The target is the mannitol-specific phosphotransferase enzyme IIA component from the Terrabacteria group.

Target sequence: MKKVLELENIKVNLNSVSKEEAIRFAGEHLLNLGYVQKEYIDSMLRRENNLTTYIGNHVAIPHGDTGSASLVKTTGIVFHHYKKGVDFGKEKAHFIIGIASKDNYHLEILANIAEIFSDADLVKSFLKKEVTVEKVFKLLQGE

Starting antibody Fv, with heavy chain (HC) and light chain (LC) each numbered sequentially: VH: QVQLQQSGDDLVKPGASVKLSCKASGYTFRTNSMDWIKQRPGQGLEWIGRIRSGSGITYYNEIFKGKATLTVDISSSTAYIQLSSLSSEDSAVYFCARSNNFKLALVYWGQGTSVTVSS VL: DIQMTQSPASLSASVGETVTITCRTSGDVDGIVAWYQQKQGKSPQLLVYNAYHLEDGVPSRFSGSGSVTQYTLKISSLQPEDFGNYYCQHSENFLLTFGGGTKVEIK

Backbone model:
Amino acid sequence: MKKVLELENIKVNLNSVSKEEAIRFAGEHLLNLGYVQKEYIDSMLRRENNLTTYIGNHVAIPHGDTGSASLVKTTGIVFHHYKKGVDFGKEKAHFIIGIASKDNYHLEILANIAEIFSDADLVKSFLKKEVTVEKVFKLLQGE
Amino acid sequence: QVQLQQSGDDLVKPGASVKLSCKASGYTFRTNSMDWIKQRPGQGLEWIGRIRSGSGITYYNEIFKGKATLTVDISSSTAYIQLSSLSSEDSAVYFCARSNNFKLALVYWGQGTSVTVSS
Amino acid sequence: DIQMTQSPASLSASVGETVTITCRTSGDVDGIVAWYQQKQGKSPQLLVYNAYHLEDGVPSRFSGSGSVTQYTLKISSLQPEDFGNYYCQHSENFLLTFGGGTKVEIK
């Protein structure tokens, strides 16, 4: 069983792409690491088109639409940092957190992530400094 | 390195209150939670509750509502538990512990504080 | 609310034996189970999280397994330093629950 998050789940300092390309890249990362079946990627795109997964403070959480749990092999996340952000409409997402979850997936994990990124001063301070995979991993682990 | 340093042992009278502390170092206090665990002599572990250090949001085991109050002081990276209306059943070792956001498990533990309620 | 029933309450075994400790849950916990060791007079230490994953520094003779409502901690080739108490734990809806504990004694 794969861990929910490891260093290989994190990519930093990416060049901007379209919203759709960014979501697809997150889904491909989940697929390549073995969290999802290929069809999960299209479900993530459908979910964003239905209602945006941008949650504020430069963070988006793309995930599959209703009924996509059968396309998830195991629960996990990928974390992508875009240097200049990805346009989600009126605001840009610098952090794109692709989520693969089963129906009873860990609500506590989601709450932990949301609490970290609800702190606007923390996010602003983090973006001012050099962003590395190790720094992101420590931030997400609470270190 | 992560350290959780708990306050010294207490001997207290029935009916009184006590406030125990847990000072954290070696990690980012305000983006984490702190859990408290009770262990009576010769008995198992009993989860009391959790406080999210940044937001102050608390979660309690139902049996400790009204008994325990969890607080934090972000500026000193310190978590507190206040135990009220003490009785002999409150005599125990109290641990603080930090969970990991993805393991959903208590990775770092304080050394424990022994509270003895004298009759 | 998920209840956890840990068994046995105590066991004795010789050095070199393999022992198992079982944690049974009242409902499906989706592998969200941790195991702790507590030596006398000490704080608990995490052994296994998410049913299967060893915490860093834990000897490979410890292993976790299980699914749905039954989870086990296995100690292969029991050593003298493995004496102590073992607890399972589940987290759900922001609440934690511990099993009742298992005392492991060396013959």

Every structure and effect described here comes from a computational prediction, and none is measured.

## Design 1: HC T31I and LC Y52N

HC T31, in CDR-H1, rests against target I116, while LC Y52, in CDR-L2, lies against target M1. Replacing both gives a predicted gain, so this design becomes the reference, the best so far and the base for further replacements.

HC I31 keeps the contact with target I116 and also reaches L122 and G142, whereas LC N52 only grazes target M1. Better coverage of a nonpolar patch by isoleucine is the likely reason, although this pair alone cannot assign the credit.

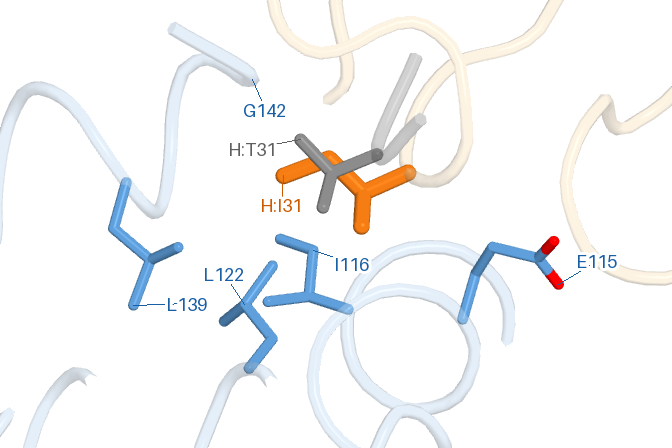
HC T31I near target I116, L122 and G142, with the old side chain gray, the new one orange and target residues blue. Throughout, dashed lines are the polar contacts of just the one model drawn; only those that persist from model to model count as bonds in the text.

## Design 2: LC D30Y and LC Y49P

LC D30, in CDR-L1, forms a salt bridge with target K102, and framework residue LC Y49 brushes target K3. The design is predicted to bind worse than the reference.

LC Y30 gives up the salt bridge and lies on target Y105, and LC P49 makes no lasting contact. Proline restricts the backbone and may disturb the framework beside CDR-L2, but either replacement could be responsible.

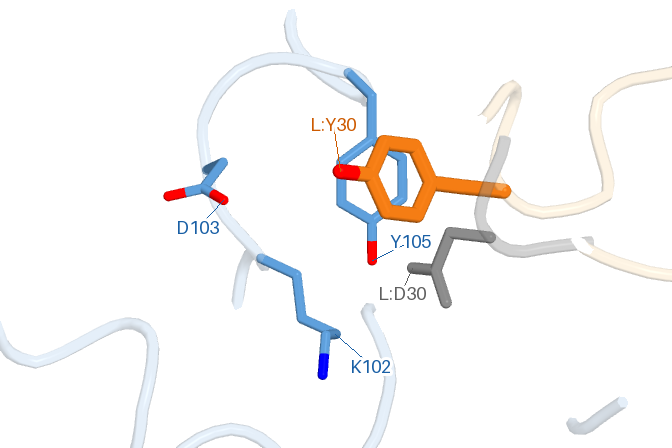
LC D30Y with target K102, D103 and Y105.

## Design 3: HC I31V

HC I31 touches target I116, L122 and G142, and valine keeps its branched shape with one carbon fewer. Predicted binding is weaker.

HC V31 reaches only target I116, and a hydrogen bond from HC S55 to target E115 disappears. This single replacement suggests that isoleucine's extra reach matters, since valine and the similarly sized threonine both fall short of target L122.

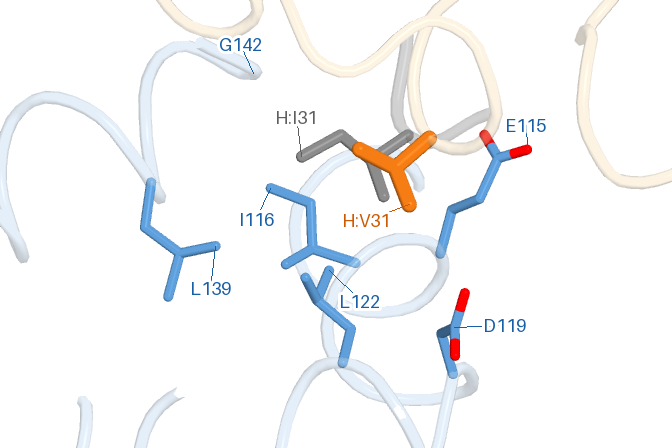
HC I31V with target I116, L122 and G142.

## Design 4: LC G31E

LC G31, in CDR-L1, has no consistent contact with the target. Glutamate here leaves predicted binding about the same, and the reference stands.

LC E31 meets target M1, and neighboring LC D30 gains hydrogen bonds to target N104. Meanwhile, HC contacts with target L140 and G142 are lost, so the changes may simply cancel.

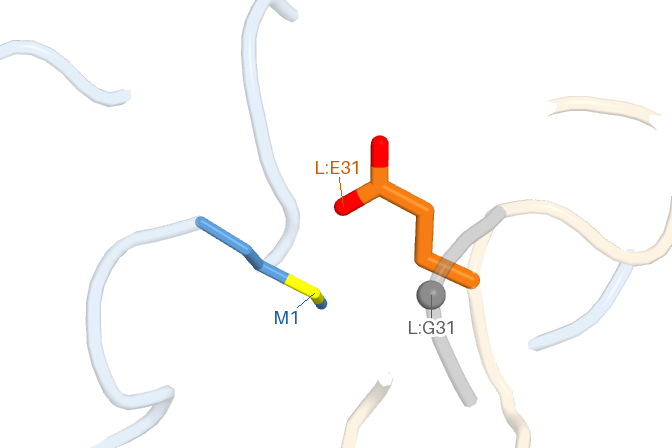
LC G31E with target M1.

## Design 5: HC I31L and LC Y49K

Leucine replaces HC I31, which sits against target I116, L122 and G142, and lysine replaces LC Y49, which just reaches target K3. The result is a large predicted loss.

The binder cannot be placed reliably on the target, so there are no new contacts to explain the result. Leucine's different branching and the new framework charge are both possible causes.

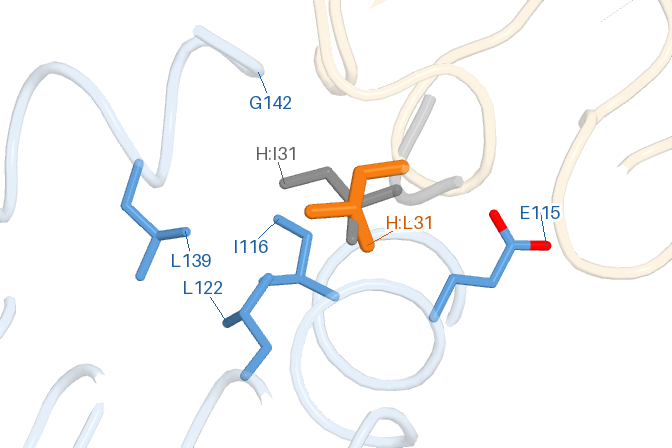
HC I31L with target I116, L122 and G142.

## Design 6: HC R98L and LC F94Y

HC R98, in CDR-H3, hydrogen bonds to the backbone of target Q141. LC F94, in CDR-L3, lies across target L107, E108 and A111. Together the replacements are computed to be strongly unfavorable.

HC L98 has no stable target contact, and LC Y94 retains only target A111. Leucine's side chain cannot supply the hydrogen bond, and tyrosine's hydroxyl may fit poorly against the helix, but their shares of the loss are unknown.

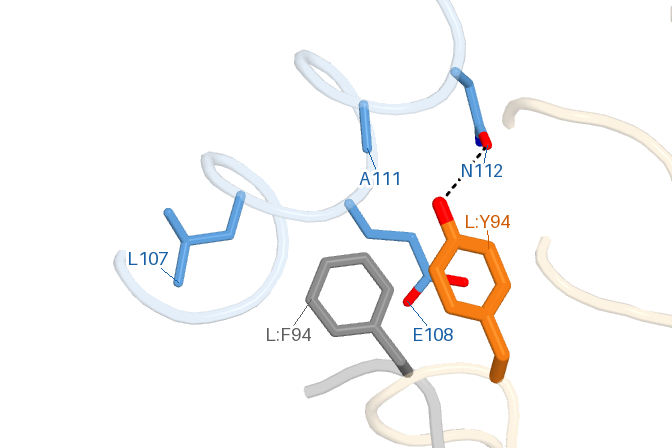
LC F94Y with target L107, E108 and A111.

## Design 7: HC R52A and HC N100F

HC R52, in CDR-H2, runs along target A111 and E115 and hydrogen bonds to N112. HC N100, in CDR-H3, hydrogen bonds to target Q141. This design is predicted to bind far worse.

The binder shifts, bringing HC A52 against target E108 and HC F100 against target E143, while HC T28 loses its hydrogen bonds to the target's C terminus. The two original side chains probably help set the binder's position, though their effects are not separated here.

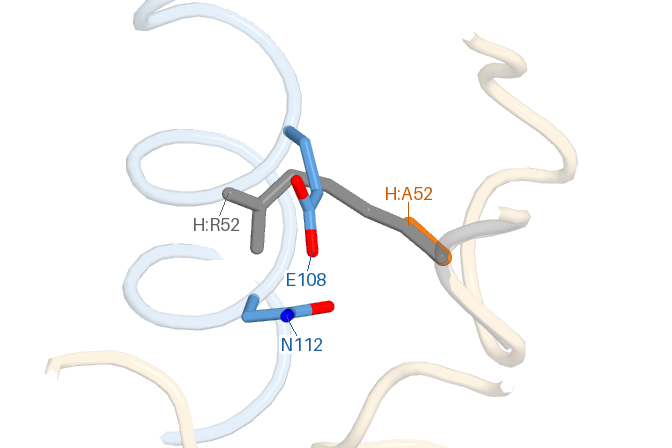
HC R52A with target E108 and N112, the old binder overlaid on the new pose.

## Design 8: LC S91E

In the reference, LC S91 of CDR-L3 makes only glancing contact with target E108. The replacement is computed to be roughly neutral and is not kept.

LC E91 presses against target E108, putting two negative charges together, and E108 loses its salt bridge with HC R50. A new hydrogen bond from the LC F94 backbone to the same target residue may help offset that cost.

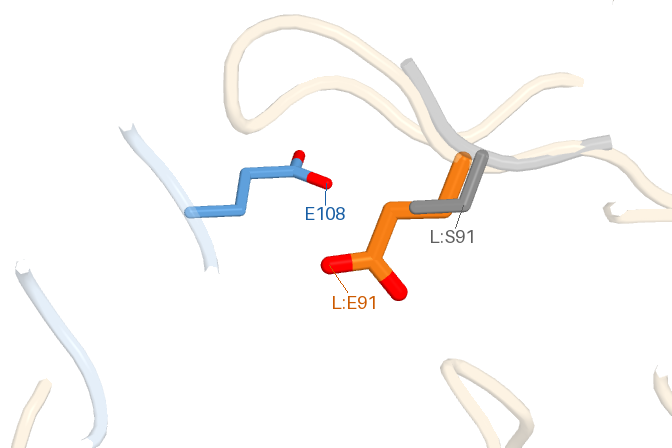
LC S91E with target E108.

## Design 9: HC L104H

HC L104, in CDR-H3, leans on target E108. Histidine in its place brings a predicted loss.

HC H104 only skims target Y105 and E108, and both HC R52 and HC N101 lose hydrogen bonds to target N112. The flat, polar ring probably fills this space less well than leucine and unsettles its neighbors.

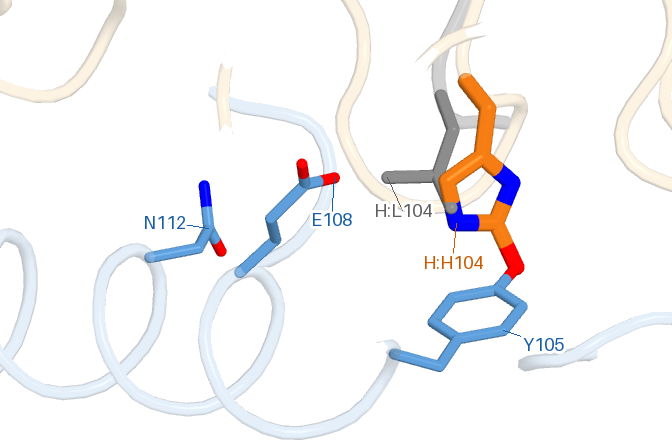
HC L104H with target Y105, E108 and N112.

## Design 10: HC I31D

Aspartate takes the place of HC I31 against target I116, L122 and G142. Predicted binding is much weaker.

HC D31 still touches target I116, but it now sits close to the negative charge of target D119. HC T28 also loses its hydrogen bonds to target G142 and E143. Charge repulsion on top of reduced nonpolar contact would explain why aspartate costs more than valine.

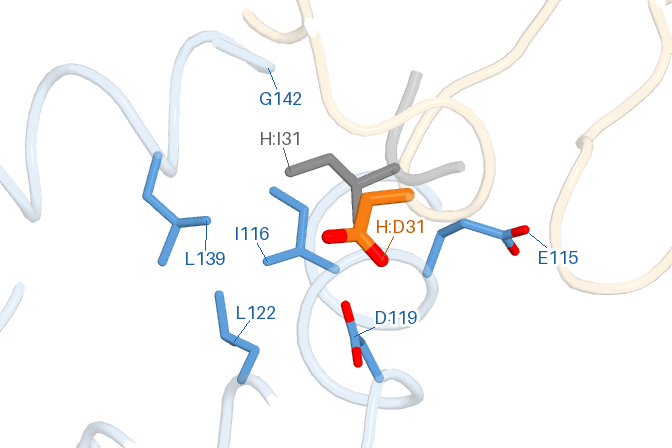
HC I31D with target I116, D119 and L122.

## Design 11: LC N93F

LC N93, in CDR-L3, lightly contacts target N104 and E108. Phenylalanine here is computed to be unfavorable.

The ring settles on target L107, but HC R52 loses contact with target A111, and HC G54 loses its backbone hydrogen bond to target E115. Making room for a bulky group in one loop may loosen the fit of another.

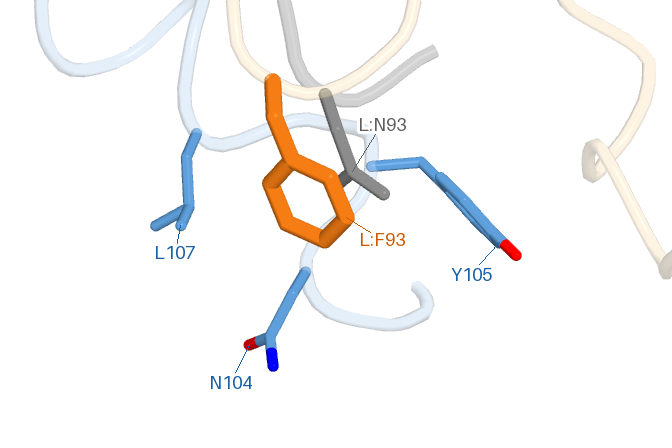
LC N93F with target N104, Y105 and L107.

## Design 12: HC R52Y

Tyrosine replaces HC R52, which contacts target A111 and E115 and hydrogen bonds to N112. The design is predicted to bind better and becomes the new reference.

HC Y52 preserves those interactions and also lies against target N112, while the HC S53 backbone gains a hydrogen bond to target E115. A rigid ring with a polar tip seems to suit this helix face better than flexible arginine, and the positive charge appears dispensable.

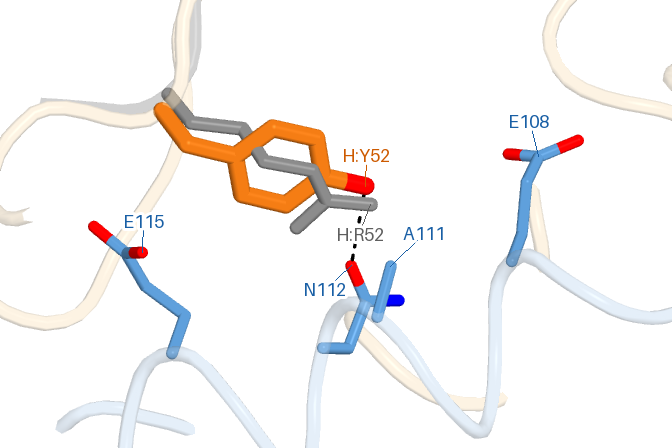
HC R52Y with target A111, N112 and E115.

## Design 13: LC D30E

LC D30 forms a salt bridge with target K102, and glutamate carries the same charge one carbon farther out. Predicted binding is essentially unchanged, so the reference keeps aspartate.

LC E30 touches target K102 and Y105 without forming the salt bridge. Either the added contact compensates or the bridge contributes little, which cautions against blaming its loss alone for the result of design 2.

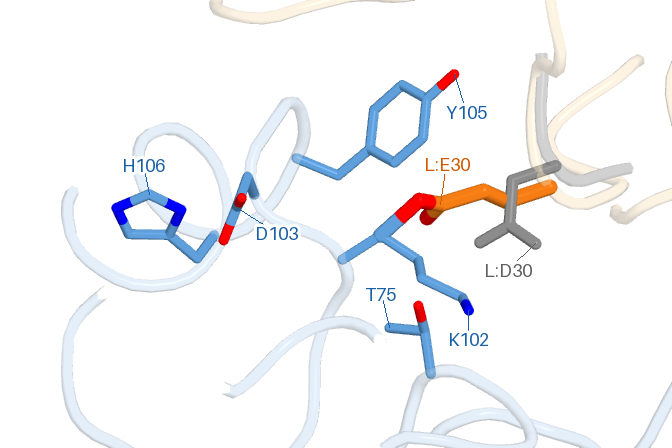
LC D30E with target K102 and Y105.

## Design 14: HC T28I and HC N101F

HC T28, in CDR-H1, hydrogen bonds to the target backbone at G142 and E143. HC N101, in CDR-H3, rests on target N112 and hydrogen bonds to both that residue and the backbone of target L140. The pair of replacements gives a predicted loss.

HC I28 touches target G142 and E143 but keeps only the backbone bond to G142. HC F101 contacts target I109 and N112 with neither of the former hydrogen bonds. Added nonpolar contact apparently fails to repay the lost bonds, though neither replacement is tested alone.

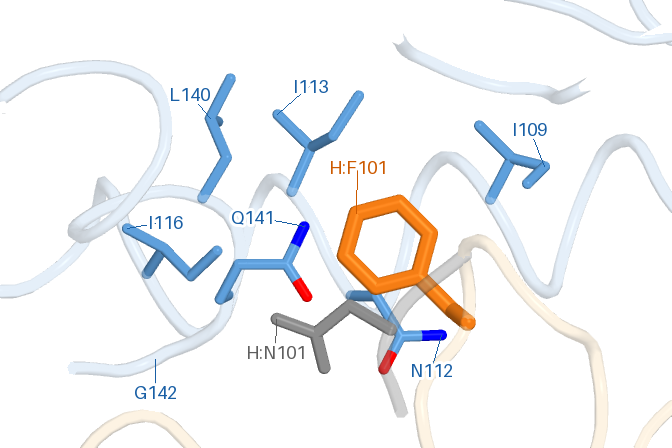
HC N101F with target I109, N112 and L140.

## The resulting binder

Design 12 is the best overall. It carries HC T31I, HC R52Y and LC Y52N, and is predicted to bind far better than the starting antibody.

Final sequence: VH: QVQLQQSGDDLVKPGASVKLSCKASGYTFRINSMDWIKQRPGQGLEWIGRIYSGSGITYYNEIFKGKATLTVDISSSTAYIQLSSLSSEDSAVYFCARSNNFKLALVYWGQGTSVTVSS VL: DIQMTQSPASLSASVGETVTITCRTSGDVDGIVAWYQQKQGKSPQLLVYNANHLEDGVPSRFSGSGSVTQYTLKISSLQPEDFGNYYCQHSENFLLTFGGGTKVEIK

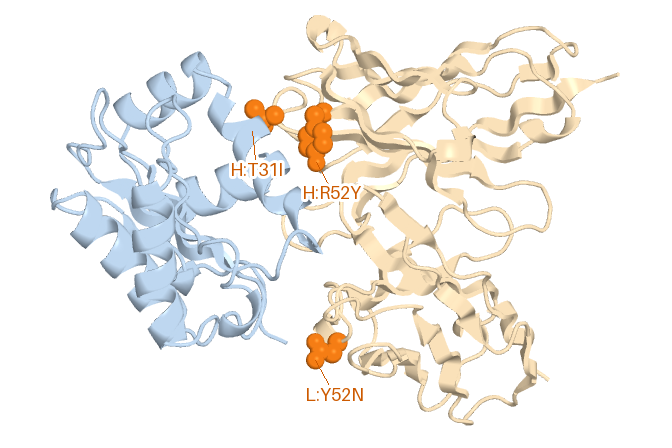
The whole final complex, with the target pale blue, the binder pale orange and side chains that differ from the start as orange spheres.

## What this target wants from a binder

The predictions favor close coverage of the target helix around E108 to I116, together with hydrogen bonds to the target's C terminus. The clearest preferences are isoleucine at HC 31, a nonpolar side chain that spans target I116 and L122, and tyrosine at HC 52, which combines ring contact with a hydrogen bond to target N112. Leucine is favored over histidine at HC 104.

The predictions also support keeping the hydrogen bonding side chains of HC T28, R98, N100 and N101 and the rings of LC Y49 and F94, although that evidence comes from paired replacements. HC F102 sits among target V4, L5, I77, I109 and L140, while HC R30 and HC R50 form salt bridges with target D119 and E108, respectively. These three binder residues are never replaced, so their value is inferred from modelled contacts alone.

The predictions disfavor a shorter or acidic side chain at HC 31, a bulky ring at LC 93, and the tested pairs that trade hydrogen bonds for nonpolar side chains. Glutamate at LC 30, 31 or 91 makes new local contacts but brings no predicted gain, so a new contact is best judged alongside what the rest of the interface gives up.